The target was a DUF2922 domain-containing protein from Carnobacteriaceae, possibly a single domain of a longer chain. The site addressed by the binder, a nanobody (VHH), consisted of a helical stretch together with neighbouring strand and loop residues. All structures and binding effects described here were computed, and none was measured.

Target sequence: MAKSLELRFGTSLGKTKAMSVKDPILNLTTEKAQQAMNSIISLNMFQLEGANPYATVVGARYVERVVEDIFEVE

Starting nanobody: QVQLVESGGGSVQPGGSLRLSCVVSGYSISDLAKGWFRQVPGKGLEWVSGIDPEAIVSYYADSVKGRFTISQDNAKNTVYLQMNSLKPEDTAMYYCAAREIGEYYYSGRYYWGKGTQVTVSS

A model of the two together, with the target as the first chain:
């Protein structure tokens, strides 16, 4: 069971866009997560065609799915 | 002074693989936001993939997710793009780009390579 890292950005239209990172570095500090997210925003602010979905930082969190079987036929 | 030199492009059949390299001189890649962009003649520049300075996050355009992998090797000051399951629509000139991280995320110089051609045709 693996954790993923979810990075949440605000778009230029005021919506939230989440980016999921598989097999992330664990125990990221706020500073490291924000720096990574700022670099994503900075690279994508170059004048490109299309909307920039990464306009502001909203938050970052680790996500883990836990499954508990009630029963299994066997 | 700062140079980005791409290599590894070429011609391949659909379903094939290529690995692009971008060797950076004059600046440490561990201090740069980095990425790959591509351009089909007569069309706009399209962002493909990016990686943060410390390689905490690798991220991709929807059109290449699951097929392309960006990585970096700090010892060689090199950024890579592994391209698998290539399609004809991936045919483009591929550019390595990097941006300095300033105090404000709208500041900082961009650096661009000259590009390497990728052609996917049957």
């Amino acid at each position: 069971m693996a954790k993923s890292l979810e990075l949440r950005f605000g778009t230029s239209l005021g919506k939230t866009k989440a980016m999921s990172v598989k097999d992330p570095i664990l125990n990221l500090t706020t500073e490291k997560a924000q720096q990574a997210m700022n670099s994503i925003i900075s690279l994508n602010m170059f004048q490109l065609e299309g909307a920039n979905p990464y306009a502001t930082v909203v938050g970052a969190r680790y996500v883990e799915r836990v499954v508990e079987d009630i029963f299994e036929v066997e | 002074q700062v140079q980005l030199v791409e290599s590894g492009g070429g011609s391949v059949q659909p379903g094939g693989s290529l690995r692009l390299s971008c060797v950076v001189s004059g600046y440490s890649i561990s201090d740069l936001a980095k990425g790959w962009f591509r351009q089909v003649p007569g069309k706009g520049l399209e962002w493909v993939s990016g990686i943060d300075p410390e390689a905490i996050v690798s991220y991709y355009a929807d059109s290449v997710k699951g097929r392309f992998t960006i990585s970096q090797d700090n010892a060689k000051n090199t950024v890579y793009l592994q391209m698998n399951s290539l399609k004809p629509e991936d045919t483009a000139m591929y550019y390595c780009a990097a941006r300095e991280i300033g105090e404000y995320y709208y500041s900082g110089r961009y650096y661009w390579g000259k590009g390497t051609q990728v052609t996917v045709s049957s």

Residues were numbered sequentially along each chain, not by an antibody scheme. Each variant was built on the best design so far, termed the reference, and compared with it.

The first variant combined Y59->D/Y110->F. In the starting nanobody, Y59 of CDR2 lay against target M19 and I40, while Y110 of CDR3 touched target F46 and hydrogen-bonded to the backbone of S42 and F46. Predicted binding was reduced, and the starting design remained the reference. The variant could not be placed reliably on the target. A carboxylate beside two nonpolar side chains was a plausible cause, but its effect could not be separated from the loss of the hydroxyl at position 110.

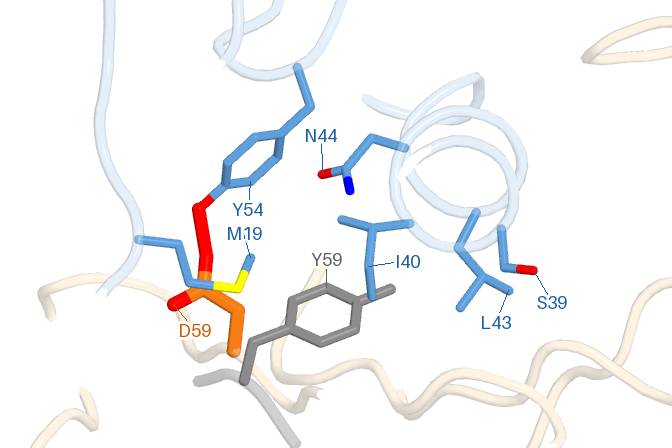
Y59->D near target M19, S39, I40 and L43, with the old side chain in gray, the new one in orange and target residues in blue. The close-ups each come from a single predicted structure, whose polar contacts are dashed; the discussion ignores those that don't recur across predictions.

The substitution D52->N replaced a CDR2 aspartate that rested against target A36 with its neutral amide. Computed binding went down, and the change was discarded. No dependable binding geometry emerged. Because the two side chains are nearly equal in size, the position appeared sensitive to the exact polar group, although the contact with alanine did not explain why.

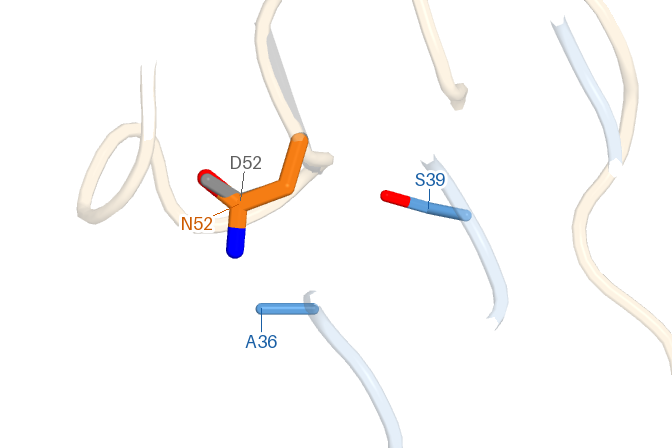
D52->N beside target A36 and S39, with the variant superimposed on the earlier design's pose.

In G35->Y/R109->E, the CDR1 glycine had only grazed target L43, and the CDR3 arginine had made no persistent contact. Predicted binding was improved, and this variant became the reference. Y35 hydrogen-bonded to the backbone of target S39 and lay against L43, whereas E109 also lacked a lasting contact. Elsewhere, binder W47 met target L43, P53 met Q35, and Y59 bonded to the S39 backbone. Binder F37 and I56 lost contact with target L43 and I25, respectively, and R99 lost its bond to the S42 backbone. The tyrosine probably filled empty space beside the helix, though this pair alone could not establish which substitution mattered.

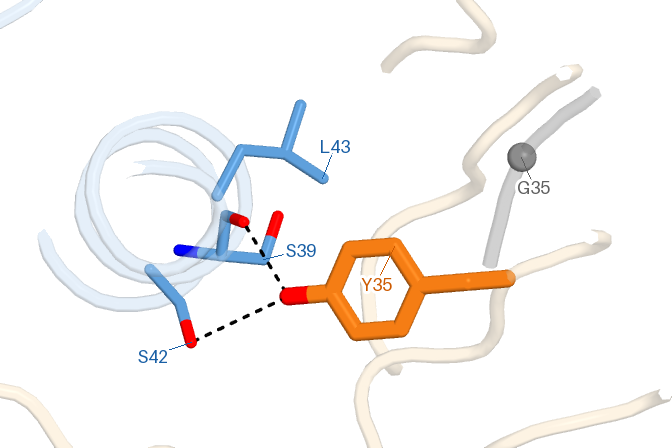
G35->Y with target S39, S42 and L43.

P53->Y put an aromatic ring in place of the CDR2 proline that touched target Q35. Predicted binding was much weaker, and proline was retained. The modelled complex was too uncertain for contacts to be assigned. Tyrosine may have been too large to sit against the helix, or the loop may have depended on the backbone restraint that proline provides.

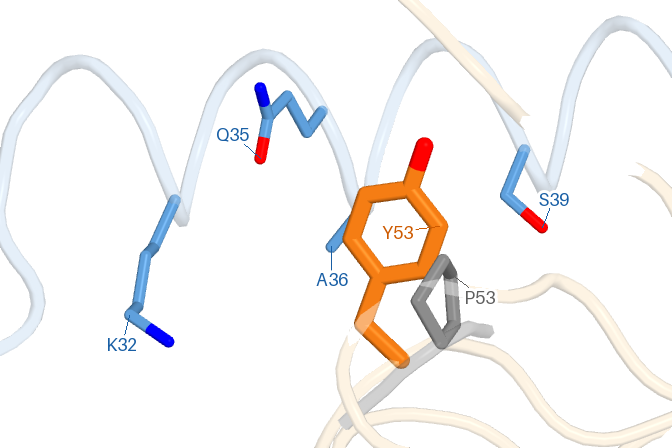
P53->Y with target K32, Q35, A36 and S39.

I101->K altered a CDR3 residue that contacted target Q35, N38 and S39 and bonded to Q35 through its own backbone. Predicted binding was essentially unchanged, so the reference stood. K101 only brushed Q35, and binder P53 lost its contact with that residue, but the backbone of binder G102 formed a hydrogen bond to it. This neighbouring bond may have offset the lost packing, and a polar stretch of helix could plausibly accommodate a lysine nearby.

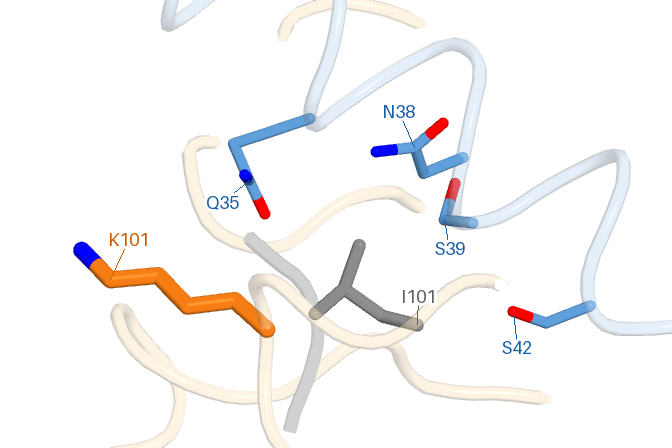
I101->K with target Q35, N38, S39 and S42.

Y35->F removed just the hydroxyl from the CDR1 tyrosine, which had bonded to the backbone of target S39 while its ring covered L43. Computed binding went down, and tyrosine was kept. The variant had no well-defined position on the target. Since phenylalanine preserves the ring, the result suggested that nonpolar contact was insufficient here and that the hydrogen bond contributed.

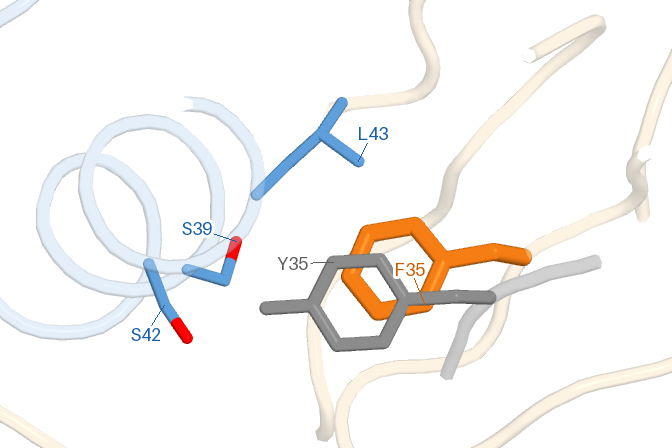
Y35->F with target S39, S42 and L43.

Y35->G removed the whole side chain that engaged target S39 and L43, restoring the starting glycine while leaving binder E109 in place. This reduced predicted binding and was not adopted. No trustworthy arrangement of the complex was obtained. The reversion isolated position 35 from the earlier pair and showed that R109->E could not sustain the full gain without the tyrosine.

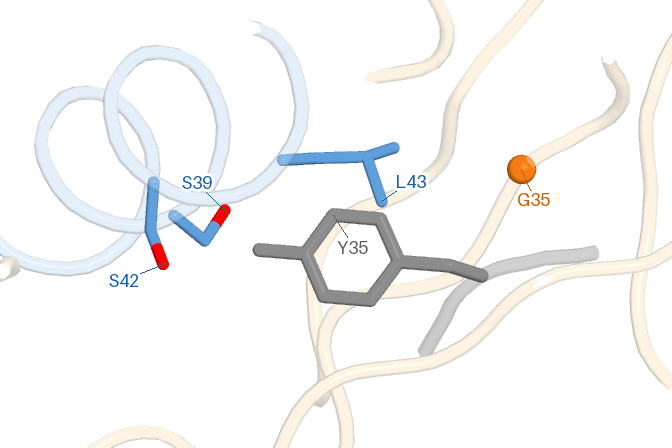
Y35->G with target S39, S42 and L43.

Y59->R changed the CDR2 tyrosine that, in this reference, contacted target M19, I40 and L43 and bonded to the S39 backbone. Predicted binding was greatly reduced, and the variant was set aside. Its contacts could not be determined with confidence. A flexible, charged side chain was probably a poor replacement for an aromatic ring on this nonpolar patch, where burial would strip the charge of water.

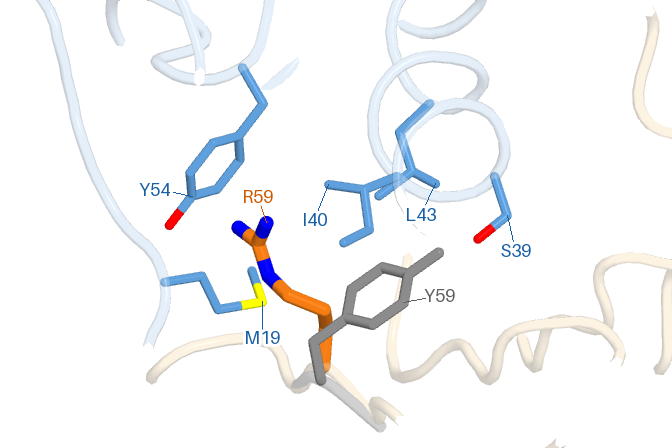
Y59->R near target M19, S39, I40 and L43, with the variant superimposed on the earlier design's pose.

D52->Y/Y59->Q enlarged the CDR2 residue next to target A36 and placed an amide where a ring had covered target M19, I40 and L43. Computed binding went down sharply, and neither substitution was carried forward. The nanobody found no convincing fit. Crowding at A36 and loss of aromatic packing were both reasonable explanations, and the pair did not distinguish them.

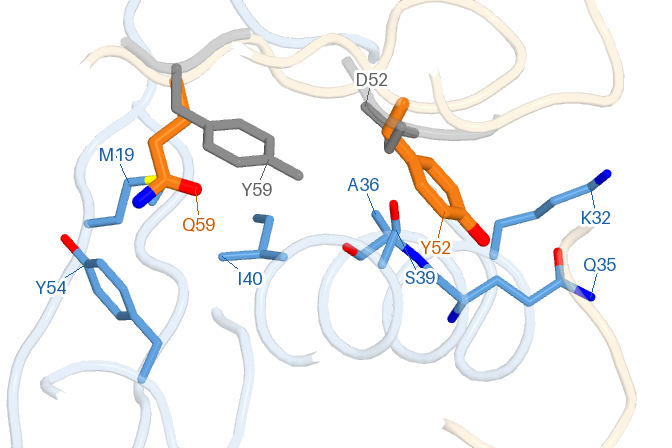
D52->Y/Y59->Q with target residues including M19, A36, S39 and I40.

D52->R exchanged the short acidic side chain facing target A36 for a long basic one. The result was much weaker predicted binding, leaving the reference as it was. No reliable model of the interface was available. An alanine on a helix allows a partner to approach closely, so arginine may simply have lacked room, although an effect of its positive charge could not be excluded.

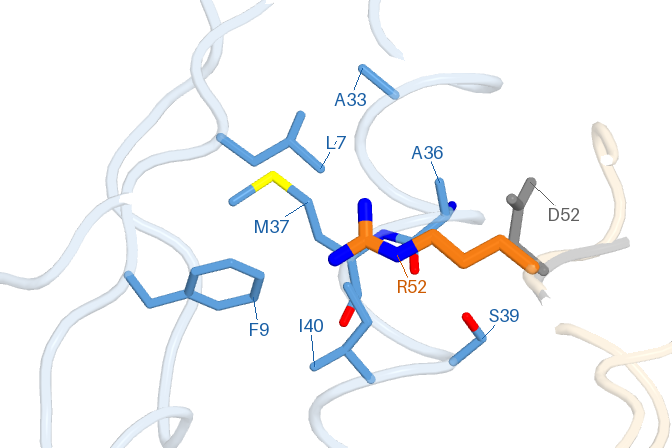
D52->R near target L7, A33, A36, M37 and I40, with the variant superimposed on the earlier design's pose.

Y110->S shortened a CDR3 tyrosine that hydrogen-bonded to target S42, including its backbone, and lay against M45 and F46. Predicted binding was stronger, and the variant became the new reference. S110 made no sustained contact with the target. Binder R99 now reached target F46, while Y59 lost its contact with target L43. Removing the ring may have let R99 and the surrounding loop settle more favourably, but the contacts alone did not account for the gain. A residue with several modelled interactions had nonetheless proved dispensable.

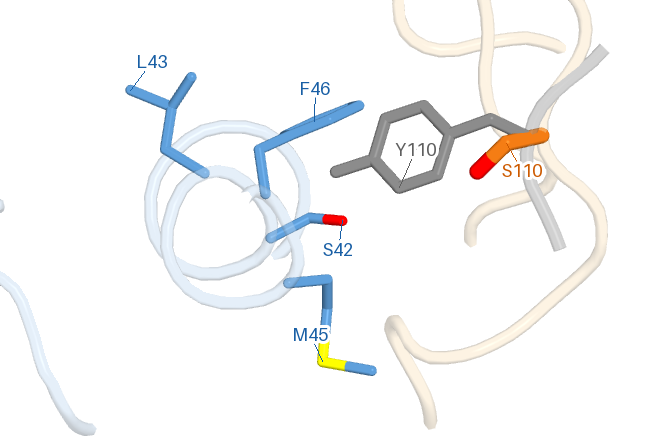
Y110->S with target S42, L43, M45 and F46.

V57->M lengthened a CDR2 side chain that sat against L7 and V21 on the target's strands. Predicted binding was reduced, so valine stayed. M57 kept the contact with L7 but not the one with V21. Both side chains are nonpolar, which pointed to shape as the likely cause: compact, branched valine seemed to span the two strand residues better than flexible methionine.

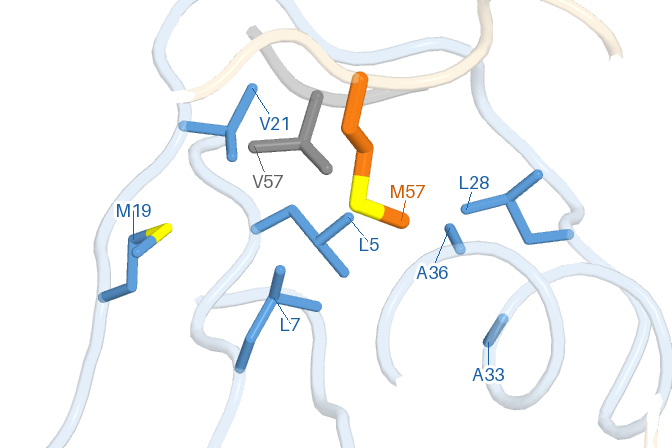
V57->M with target residues including L5, L7, M19 and V21.

D52->V/Y59->L introduced two aliphatic residues into CDR2. The aspartate had touched target A36, and the tyrosine had contacted M19 and I40 and bonded to the S39 backbone. Computed binding went down by a wide margin, and the pair was dropped. The binding mode was left uncertain. Leucine lacks the reach and hydroxyl of tyrosine, and branched, nonpolar valine may have fitted poorly at position 52, but neither could be blamed individually.

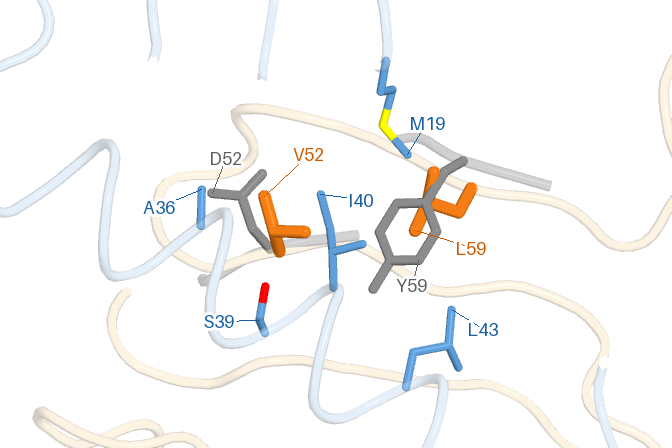
D52->V/Y59->L with target M19, A36, S39, I40 and L43.

R99->K conserved the charge of a CDR3 residue that hydrogen-bonded to target S42 and leaned on M45 and F46. The substitution left predicted binding about the same and was not retained. K99 touched S42 and M45, without the hydrogen bond or the F46 contact. In the framework, F37 regained target L43, and L45 formed a backbone-to-backbone hydrogen bond with target E49. These gains may have balanced the local losses, and the guanidinium group did not appear essential.

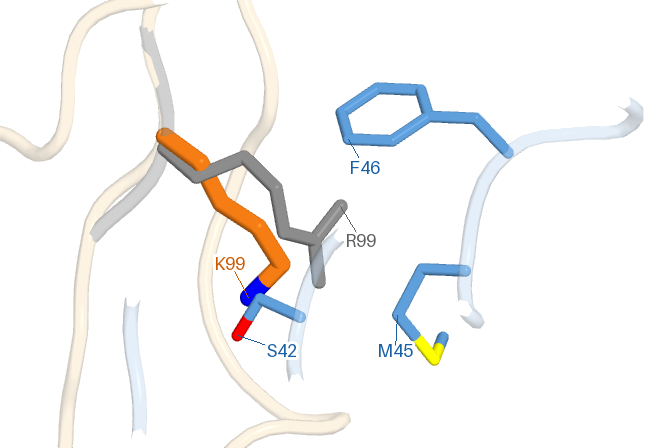
R99->K with target S42, M45 and F46.

Y35->S kept a hydroxyl but removed the CDR1 ring, at a point when the tyrosine contacted target L43 and F46 and bonded to the S39 backbone. Predicted binding was far weaker, and Y35 remained. The complex could not be modelled with any certainty. Serine was presumably too short to reach the same backbone or to cover the nonpolar residues. Together with the phenylalanine and glycine variants, this suggested that the site favoured a ring with a hydroxyl at its far end.

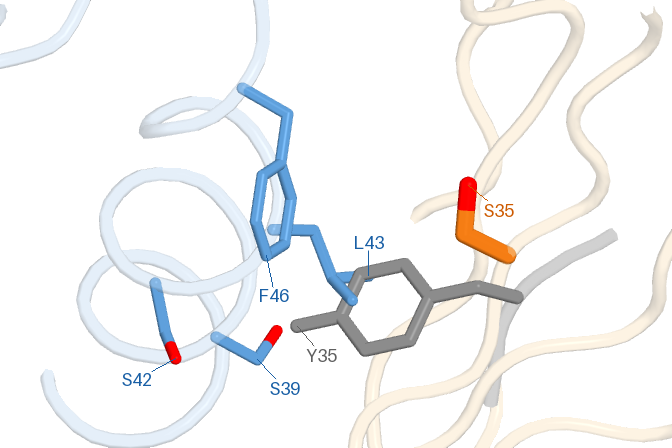
Y35->S with target S39, S42, L43 and F46.

Y106->G deleted a CDR3 side chain that lay across target I41, S42 and M45. Computed binding went down, and the tyrosine was preserved. G106 made only a glancing contact with M45, and binder R99 lost its contact with target F46. The loss probably reflected reduced coverage of the helical surface, perhaps compounded by the flexibility that glycine adds to a loop.

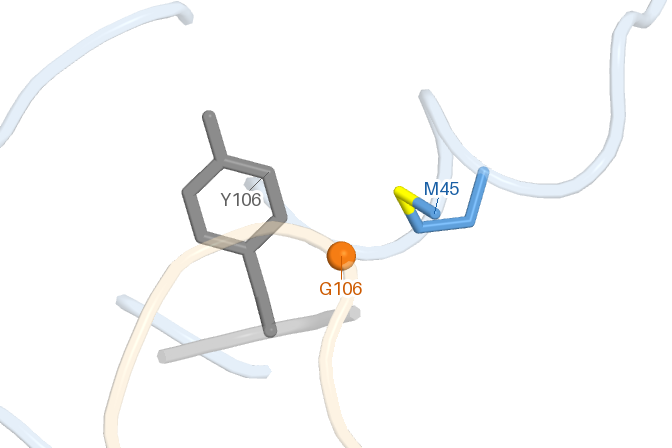
Y106->G beside target M45, with the earlier binder superimposed on the new pose.

D52->S placed a smaller, uncharged polar residue at the CDR2 position adjoining target A36. Predicted binding was improved, and the substitution was kept. S52 still touched A36. Farther away, binder F37 gained contact with target L43, L45 formed a backbone-to-backbone bond with target E49, and the backbone of Y105 bonded to target S42. Since neutral asparagine had lowered predicted binding, removal of the charge was unlikely to be the whole explanation. The smaller size of serine may have allowed the nanobody to seat better along the helix.

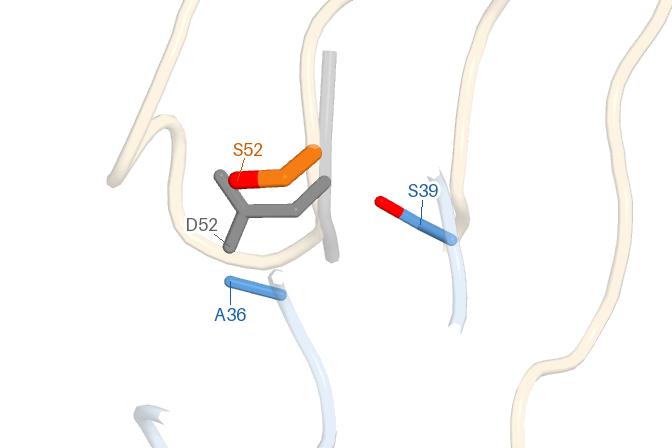
D52->S with target A36 and S39.

This variant was the best design overall and carried G35->Y/D52->S/R109->E/Y110->S. Its predicted binding was much stronger than that of the starting nanobody, and its interface was modelled with moderate confidence.

Final nanobody: QVQLVESGGGSVQPGGSLRLSCVVSGYSISDLAKYWFRQVPGKGLEWVSGISPEAIVSYYADSVKGRFTISQDNAKNTVYLQMNSLKPEDTAMYYCAAREIGEYYYSGESYWGKGTQVTVSS

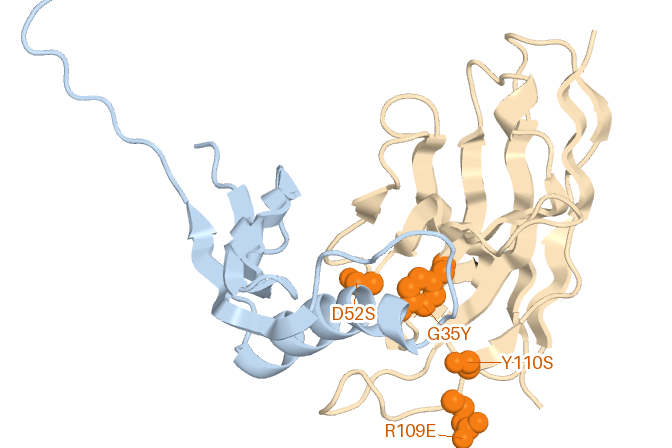
The whole final complex, with the target in pale blue, the binder in pale orange and the side chains that differ from the start as orange spheres.

Taken together, the predictions favoured a binder that fitted closely along the target's helical stretch and covered the nonpolar patches beside it. The clearest preferences were for tyrosine at binder position 35, bonding to the backbone of target S39 while covering L43 and F46, and for a small polar serine at position 52 opposite A36. In CDR2, they also favoured proline at 53 against target Q35, compact valine at 57 against L7 and V21, and tyrosine at 59 over M19 and I40. In CDR3, tyrosine was preferred to glycine at 106, near target M45, and serine to tyrosine at 110, while lysine was tolerated at 99 and 101. The final model also included a salt bridge from binder E54 to target K32 and framework contacts from F37, L45, W47 and W112 to the patch formed by target L43, F46 and L48, although these positions were never varied. No separate benefit of E109 was established.

The predictions argued against removing either the ring or the hydroxyl at 35, against asparagine or arginine at 52, and against the bulkier replacements tried at 53 and 57. Every variant that replaced Y59 also had weaker predicted binding, though only arginine was tested there alone.